The binder covered a largely helical surface of a DUF3349 domain-containing protein from Hyalangium, where aromatic and aliphatic side chains lay alongside arginines and a short loop. The binder itself was an 83-residue minibinder.

Target sequence: MKLNISDSDPLKPVCEVLVRAFPNGVPESLYPALLSVLCEEMSFRAVARAIDVTFGIDYITVLNDAFGTQVRNIPPAAEVQTVRERLRQSGYEELPDE

Starting binder sequence: SKVPIPPEARYYYERLKVETDASKFFSTFVLFFDTLAAEGKLDEVIELTKALLSGEDGVKLSPEAQQIAEKFLAAAYKERAKQ

Here is the predicted structure of the unmutated complex.
């Protein structure tokens, strides 16, 4: 999968992680969990842009889905942990508790 | 209301006041939120959402819309904390 994003875009590093973690796209069953995990540290807008750039899912569609993970469609803990592990193995760094 | 409605969000905010369909209320709120957040105006999202919830200007949200607005208010605080 090839990223269409400027080298100077601050989202490029996370988009590269997403390509490594999900080289064939994000499975439908893990999609809400992915949004939920990314929204822990990133703004809803940044998440929606990153998913649009990486997987080609329309920005407004992703925004609606990301807000949905906070309001209606809370992903199962097992799926969240699967996504965390995939992202960690692909270079995603969660902020340490300091 | 003490908080002026930014012009770019006025259409969405006026729709929120009168929208009775929960799905349309939710999606309109996303656009309201996104429009203001794009300009760094999360304080306005918070204050205008509070105005909707308090019934300012005669607004009467359905119980479902009220629950949705409460969750968007929590999301706005959470989003501001990330900045």
């Amino acid at each position: 999968m090839k990223l269409n994003i400027s080298d100077s875009d601050p989202l490029k590093p996370v988009c590269e992680v997403l390509v490594r973690a999900f080289p064939n796209g994000v499975p439908e069953s893990l999609y809400p969990a992915l949004l939920s995990v990314l929204c822990e540290e990133m703004s809803f807008r940044a998440v929606a842009r990153a998913i649009d750039v990486t997987f080609g899912i329309d920005y407004i569609t992703v925004l609606n889905d990301a807000f949905g993970t906070q309001v209606r469609n809370i992903p199962p803990a097992a799926e969240v942990q699967t996504v965390r592990e995939r992202l960690r193995q692909s270079g995603y760094e969660e902020l340490p508790d300091e | 209301s003490k908080v002026p409605i930014p012009p770019e969000a006025r259409y969405y905010y006026e729709r929120l006041k009168v929208e009775t369909d929960a799905s349309k209320f939710f999606s309109t709120f996303v656009l309201f939120f996104d429009t203001l957040a794009a300009e760094g105006k999360l304080d306005e999202v918070i204050e205008l959402t509070k105005a909707l919830l308090s019934g300012e200007d005669g607004v009467k949200l359905s119980p479902e819309a009220q629950q949705i607005a409460e969750k968007f208010l929590a999301a706005a605080y959470k989003e501001r904390a990330k900045q």

All structures and outcomes here were computed rather than measured, with each mutation's effect inferred from a prediction of the interface.

At the start, the binder's helix 2 laid Phe26, Val30 and Phe33 around target Phe67, while its Asp34 formed a salt bridge with target Arg45 and a hydrogen bond to target Tyr59. From binder helix 4, Lys71, Phe72 and Ala75 rested against the target's Val71, Phe67 and Phe44, respectively. Further along that helix, Lys78 hydrogen-bonded to target Gln70, and Glu79 and Lys82 to the target backbone in and around the loop. Each variant was compared with the parent sequence, meaning the best design up to that point.

## A38V

For the A38V variant, we'd expect weaker binding than for the parent sequence. Ala38, on binder helix 2, only grazed target Arg45, and valine did the same. The added bulk bought no contact, and a β-branched residue is generally less comfortable in a helix than alanine, which may account for the loss.

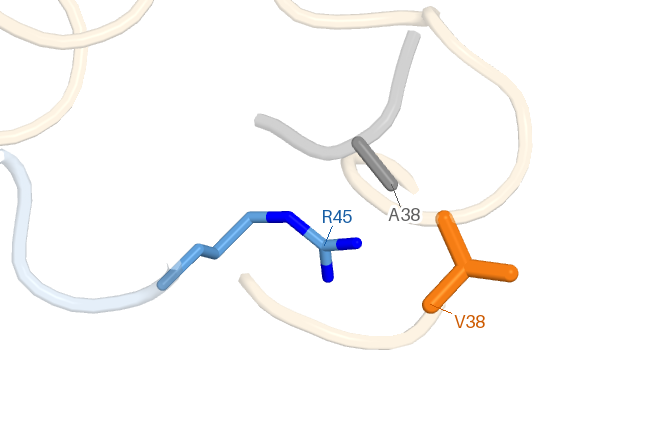
A38V beside target Arg45, with the old side chain in gray, the new one in orange and the target residue in blue. Only one of the repeated predictions is pictured each time, with dashes for its possible hydrogen bonds; the discussion ignores those that don't recur across predictions.

## A38T

The predicted verdict on A38T was reduced binding. Threonine went beyond alanine's glancing contact, lying against target Arg45 and hydrogen-bonding to it. Those gains did not explain the result, although threonine shares valine's larger size and poorer fit to a helix. The binder kept Ala38.

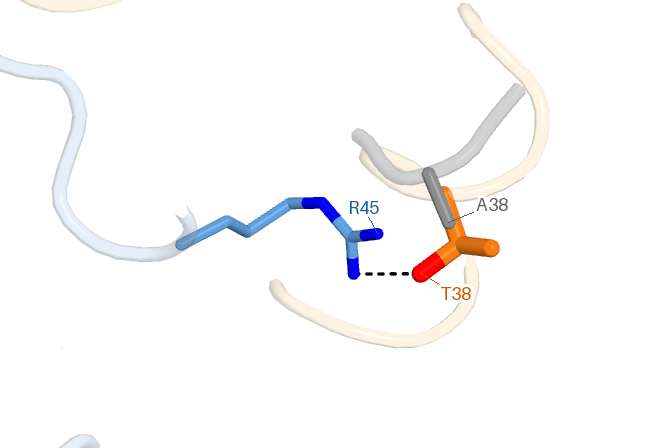
A38T shown with target Arg45.

## E79L

Carrying E79L, the binder was predicted to bind far worse than the parent sequence. Glu79, on binder helix 4, had rested against target Ser43 and Phe44 and hydrogen-bonded to the latter's backbone. The leucine variant could not be placed reliably on the target. A hydrocarbon side chain cannot accept that hydrogen bond, a plausible cause of the drop.

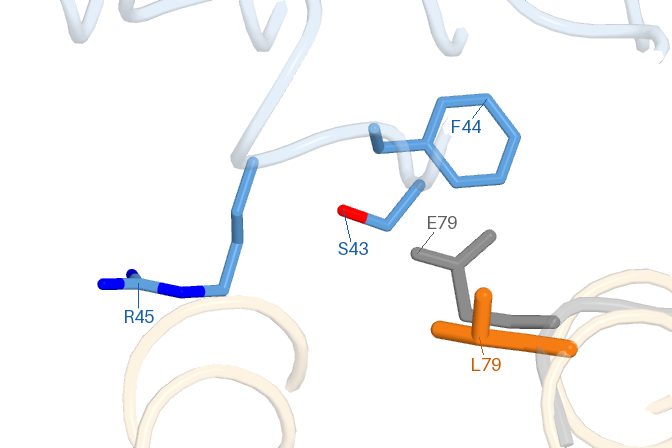
E79L overlaid on the parent's pose, with target Ser43, Phe44 and Arg45.

## L31K

With L31K in place, modelled binding stayed about level. Leu31, on binder helix 2, had only brushed target Ile60, and lysine found no lasting partner. Exchanging a hydrophobic side chain for a charged one apparently mattered little at this peripheral position, and the mutation was not carried forward.

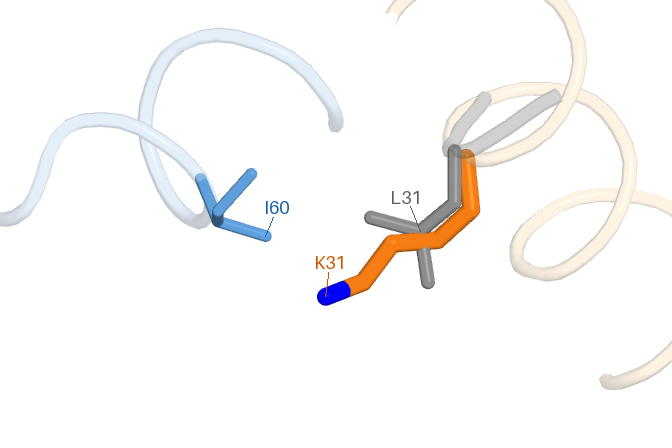
L31K shown with target Ile60.

## A37Q

For A37Q, we'd expect binding to be far weaker than the parent's. Ala37, on binder helix 2, sat just within reach of target Arg45, and with glutamine there the complex had no dependable arrangement. The longer side chain may have lacked room, though there were no reliable new contacts to confirm this.

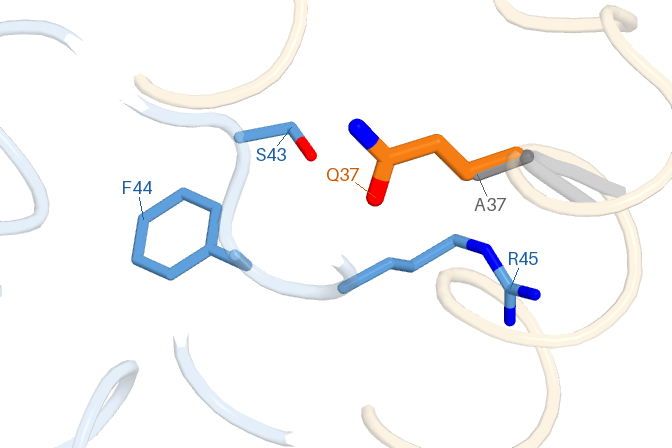
A37Q superimposed on the parent's pose, with target Ser43, Phe44 and Arg45.

## S23D

The computed verdict on S23D was greatly improved binding. Ser23, on binder helix 2, had scarcely reached target Arg72, whereas aspartate formed a salt bridge with it. Binder Phe72 also gained contact with target Val71. Placing a negative charge beside the positive arginine was the likely benefit, and this variant became the parent sequence.

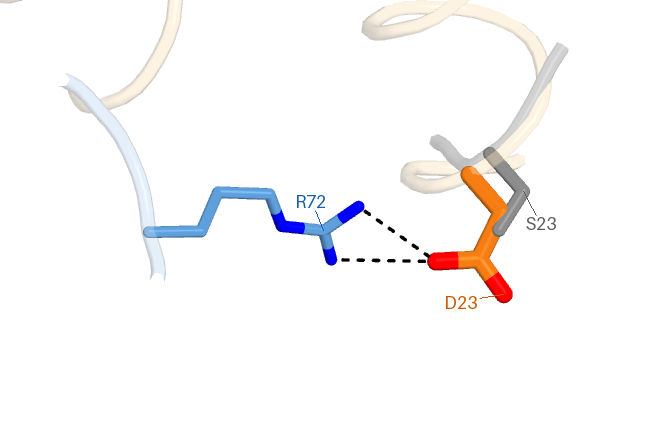
S23D shown with target Arg72.

## A37M

Carrying A37M, the binder was expected to bind far worse than its new parent. Alanine's light touch on target Arg45 gave way to a complex with no trustworthy placement. Since polar glutamine and hydrophobic methionine fared alike, size seemed a likelier problem than polarity at binder position 37.

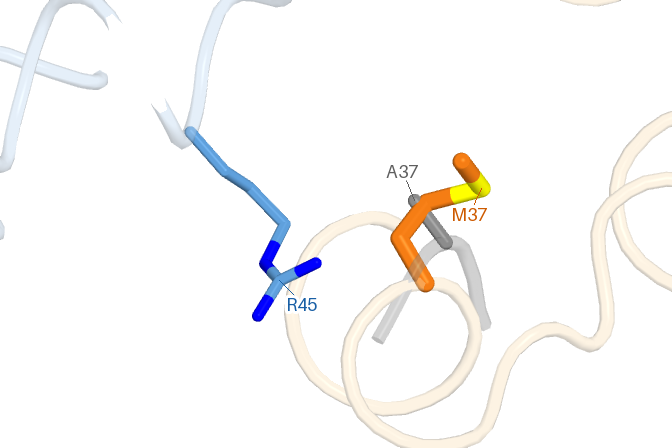
A37M next to target Arg45.

## V59I

With V59I in place, predicted binding was essentially level. Val59 lay in a binder loop, and neither it nor the slightly larger isoleucine kept up any contact with the target. A conservative change there had little to act on, and valine stayed.

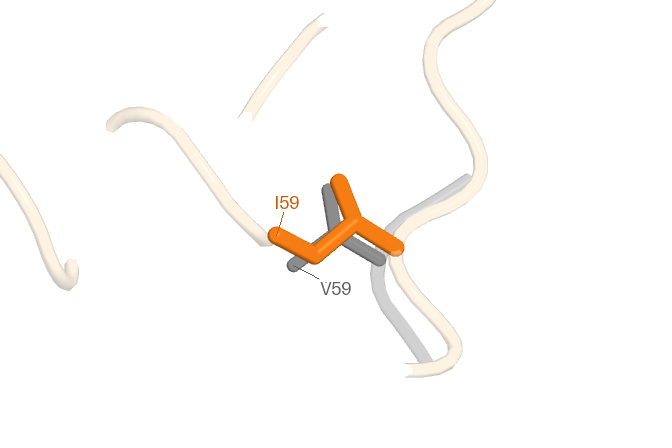
V59I, with no target residue near enough to be drawn.

## F26D

For the F26D variant, we'd expect binding to be weaker than the parent's. Phe26, on binder helix 2, had spread across target Phe67, Gly68, Val71 and Arg72. Aspartate touched only Arg72 of these and formed a salt bridge with it, while binder Asp23 lost its own. In effect, the variant seemed to give up broad nonpolar contact merely to move an existing charge pair.

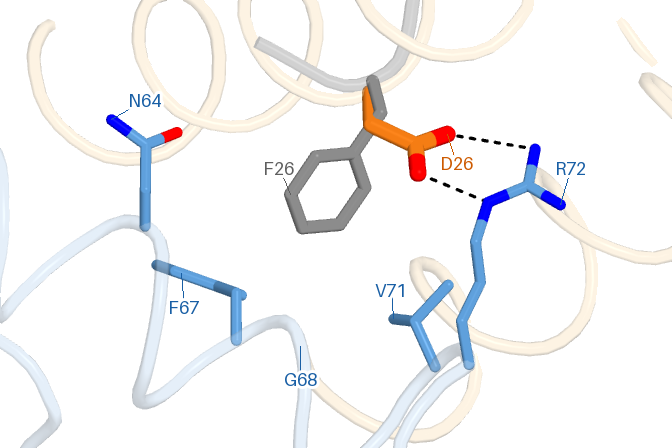
F26D among target Asn64, Phe67, Gly68, Val71 and Arg72.

## A38D

The predicted verdict on A38D was sharply reduced binding. In this parent, binder Ala38 lay against target Arg45. Aspartate kept that contact and added a salt bridge, and binder Asp34 gained a backbone hydrogen bond to the same arginine. These contacts did not account for the loss. As valine and threonine had also fared worse, the position probably suited a small, helix-favoring residue.

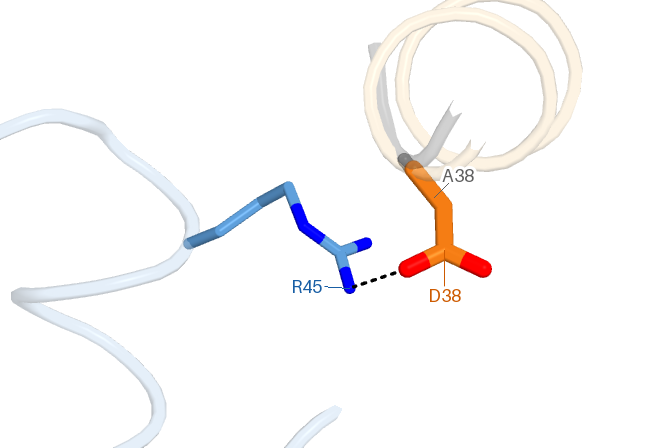
A38D next to target Arg45.

## V30I

Carrying V30I, the binder was modelled as binding far worse than the parent sequence. Both side chains, on binder helix 2, sat against target Leu63, Asn64 and Phe67, but contacts changed on binder helix 4. There, Ala75 gained target Phe67 and Lys78 a hydrogen bond to the backbone of target Cys39, while Phe72 and Glu79 lost their packing against target Val71 and Phe44, respectively. An extra methyl group in a snug site may have disturbed the wider fit.

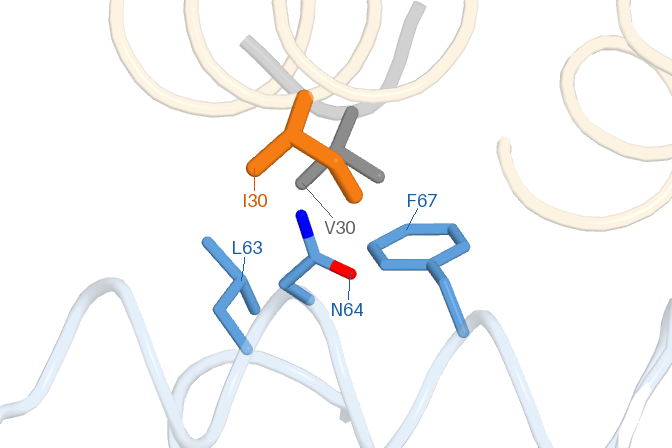
V30I with target Leu63, Asn64 and Phe67.

## F72D

With F72D in place, predicted binding fell steeply. Phe72, on binder helix 4, had covered target Phe67 and Val71, and no convincing binding arrangement emerged for aspartate. Removing the ring and setting a charge against nonpolar side chains probably undermined the hydrophobic center of the interface.

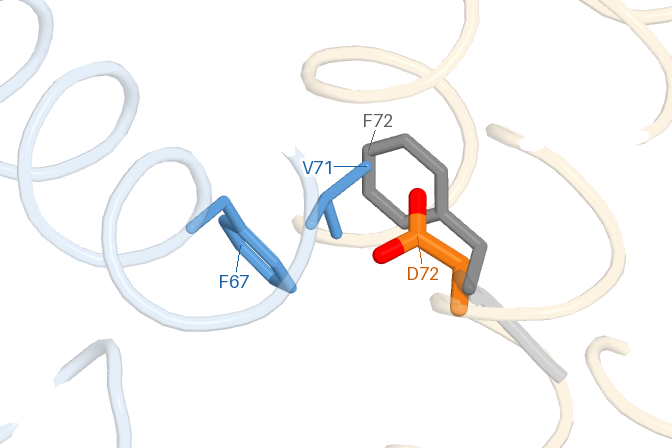
F72D overlaid on the parent's pose, with target Phe67 and Val71.

## F26T

For F26T, we'd expect weaker binding than for the parent sequence. Threonine only skimmed target Asn64 and Phe67, giving up the ring's broad contact. Binder Leu31, Phe33 and Asp34 gained packing against target Ile60, Arg45 and Tyr59, respectively, but binder Phe72 lost target Val71, and binder Glu79 lost both its packing and its hydrogen bond at target Phe44. Together with F26D, this suggested that the position needed a large nonpolar side chain.

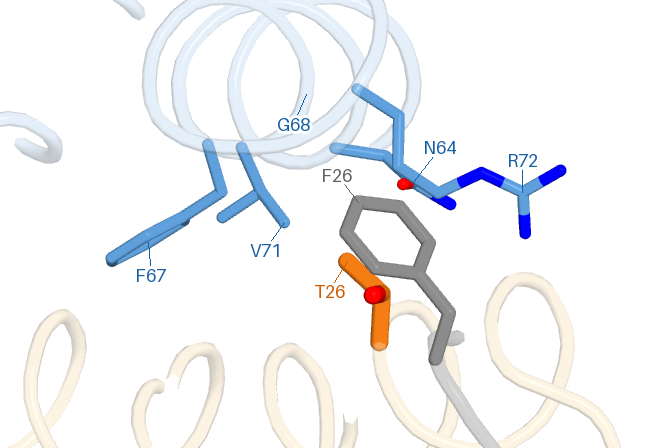
F26T among target Asn64, Phe67, Gly68, Val71 and Arg72.

## A75I

The computed verdict on A75I was improved binding. Ala75, on binder helix 4, had reached only target Phe44, whereas isoleucine also met target Phe67 and Gln70. Binder Ile68 picked up target Val71, although binder Glu79 lost contact with target Ser43. The larger hydrophobic side chain probably filled space that alanine had left open by the aromatic rings. The parent sequence now carried S23D+A75I.

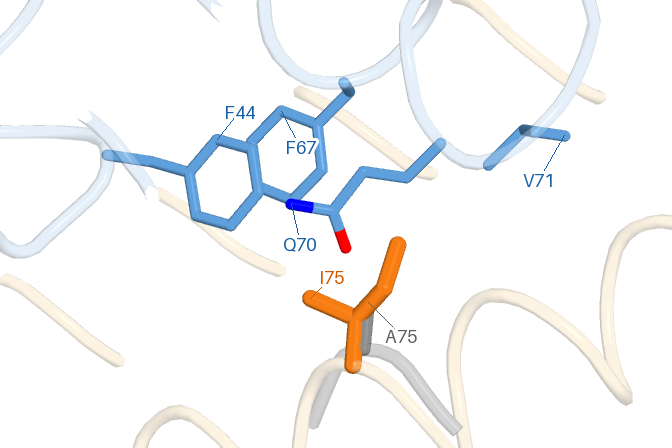
A75I with target Phe44, Phe67, Gln70 and Val71.

## I75V

Carrying I75V, the binder was predicted to bind much like the parent sequence. Valine preserved isoleucine's contacts with target Phe44, Phe67 and Gln70, and binder Glu79 regained target Ser43. Either branched side chain seemed large enough for the site, and Ile75 was retained in the binder.

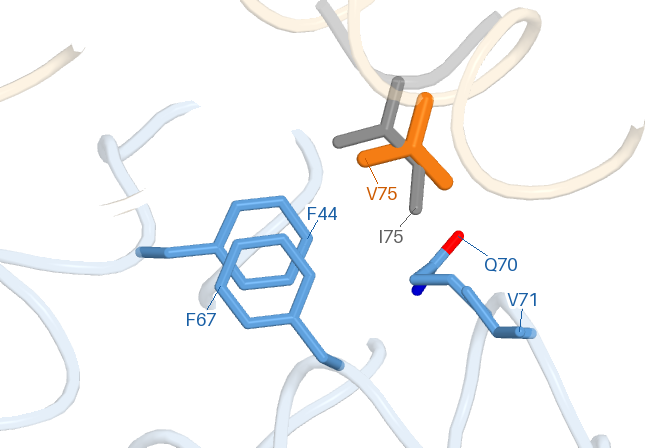
I75V with target Phe44, Phe67, Gln70 and Val71.

## D23E

With D23E in place, computed binding stayed about level. Aspartate's salt bridge with target Arg72 became only a faint contact with the longer glutamate. The earlier gain over serine may therefore have owed more to negative charge near the arginine than to one exact pairing. The binder kept Asp23.

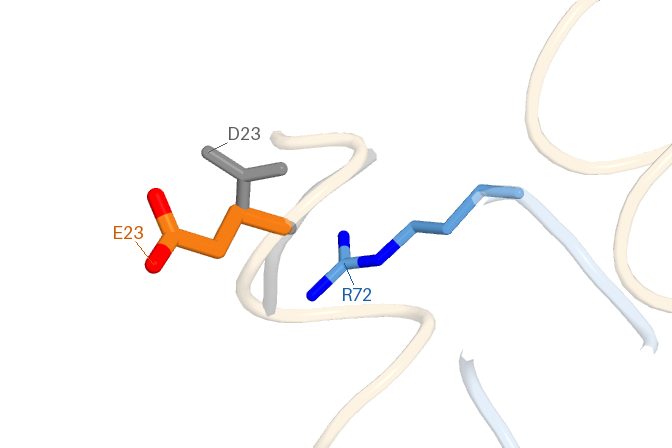
D23E next to target Arg72.

## F33T

For the F33T variant, we'd expect far weaker binding than for the parent. Phe33, on binder helix 2, had leaned on target Phe67, and the threonine variant could not be positioned with confidence. A small polar side chain probably could not replace the contact between those aromatic residues.

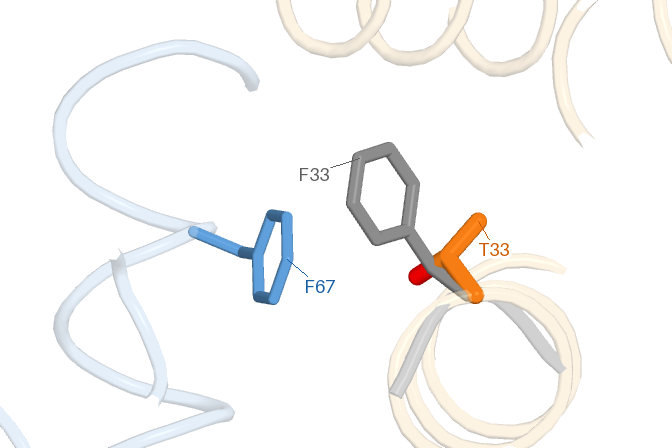
F33T superimposed on the parent's pose, with target Phe67.

## K82R

The predicted verdict on K82R was reduced binding. Lys82, on binder helix 4, had hydrogen-bonded to the backbone of target Cys39 and Met42. Arginine bonded instead to the backbone of target Cys39 and Glu41, and binder Glu79 lost its bond to the backbone of target Phe44. With the charge unchanged, arginine's longer reach and broader tip were the likely difficulty.

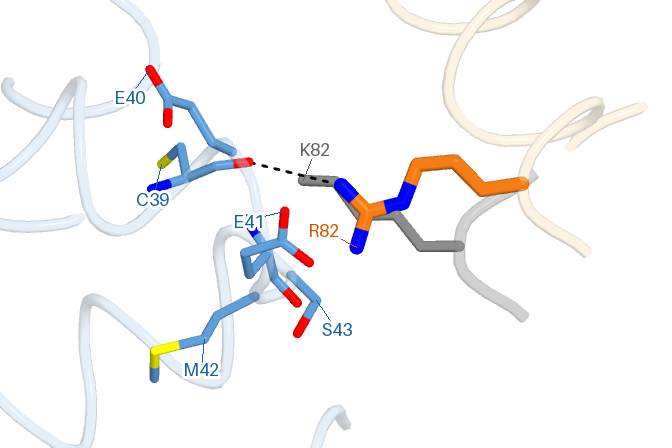
K82R beside the target stretch from Cys39 to Ser43.

## E79I

Carrying E79I, the binder was expected to bind far worse than the parent sequence. Glutamate had packed against target Phe44 and bonded to its backbone, but isoleucine held no consistent contact and the binder shifted on the target. Hydrogen bonds from binder Asp34 to target Tyr59 and from binder Lys82 to the backbone of target Cys39 and Met42 also disappeared. As with leucine, losing the carboxylate seemed to remove an anchor.

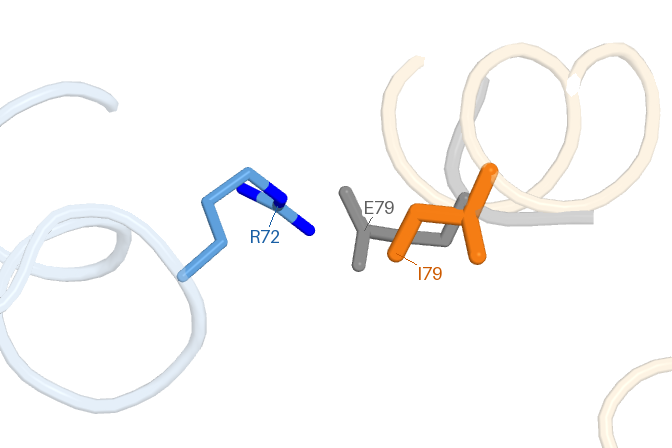
E79I with the parent binder overlaid on the variant's pose, showing target Arg72.

## What this target wanted from a binder

The best design overall was S23D+A75I. Its modelled interface was confident, and it was predicted to bind far better than the starting design.

Final binder sequence: SKVPIPPEARYYYERLKVETDADKFFSTFVLFFDTLAAEGKLDEVIELTKALLSGEDGVKLSPEAQQIAEKFLAIAYKERAKQ

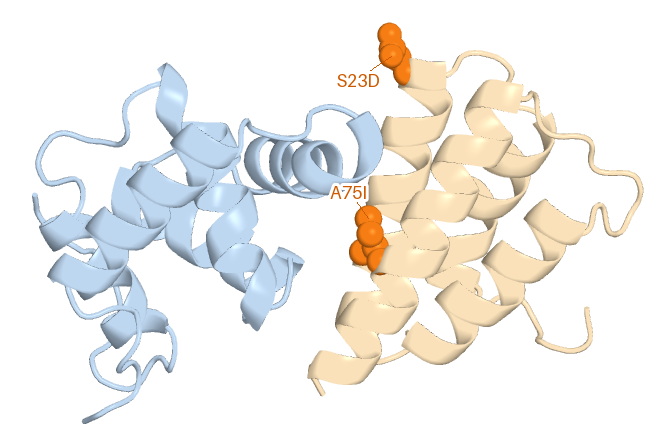
The final complex, with the target in pale blue, the binder in pale orange and the S23D+A75I side chains as orange spheres.

The predictions favored a closely fitted hydrophobic center over target Phe67 and its neighbors. On the binder, that meant phenylalanines at positions 26, 33 and 72, valine rather than isoleucine at 30, and isoleucine or valine at 75 to span target Phe44, Phe67 and Gln70.

Around that center, they favored an acidic residue at binder position 23 near target Arg72, with binder Glu79 and Lys82 hydrogen-bonding to the target backbone around the loop. Binder Asp34 still paired with target Arg45 and Tyr59 in the final design, though it was never mutated.

The predictions argued against enlarging binder Ala37 or Ala38, replacing the interface rings with small polar residues, making position 79 hydrophobic, or putting arginine at 82. An added salt bridge or hydrogen bond did not by itself ensure better predicted binding, and the mutations tried at binder positions 31 and 59 made little difference.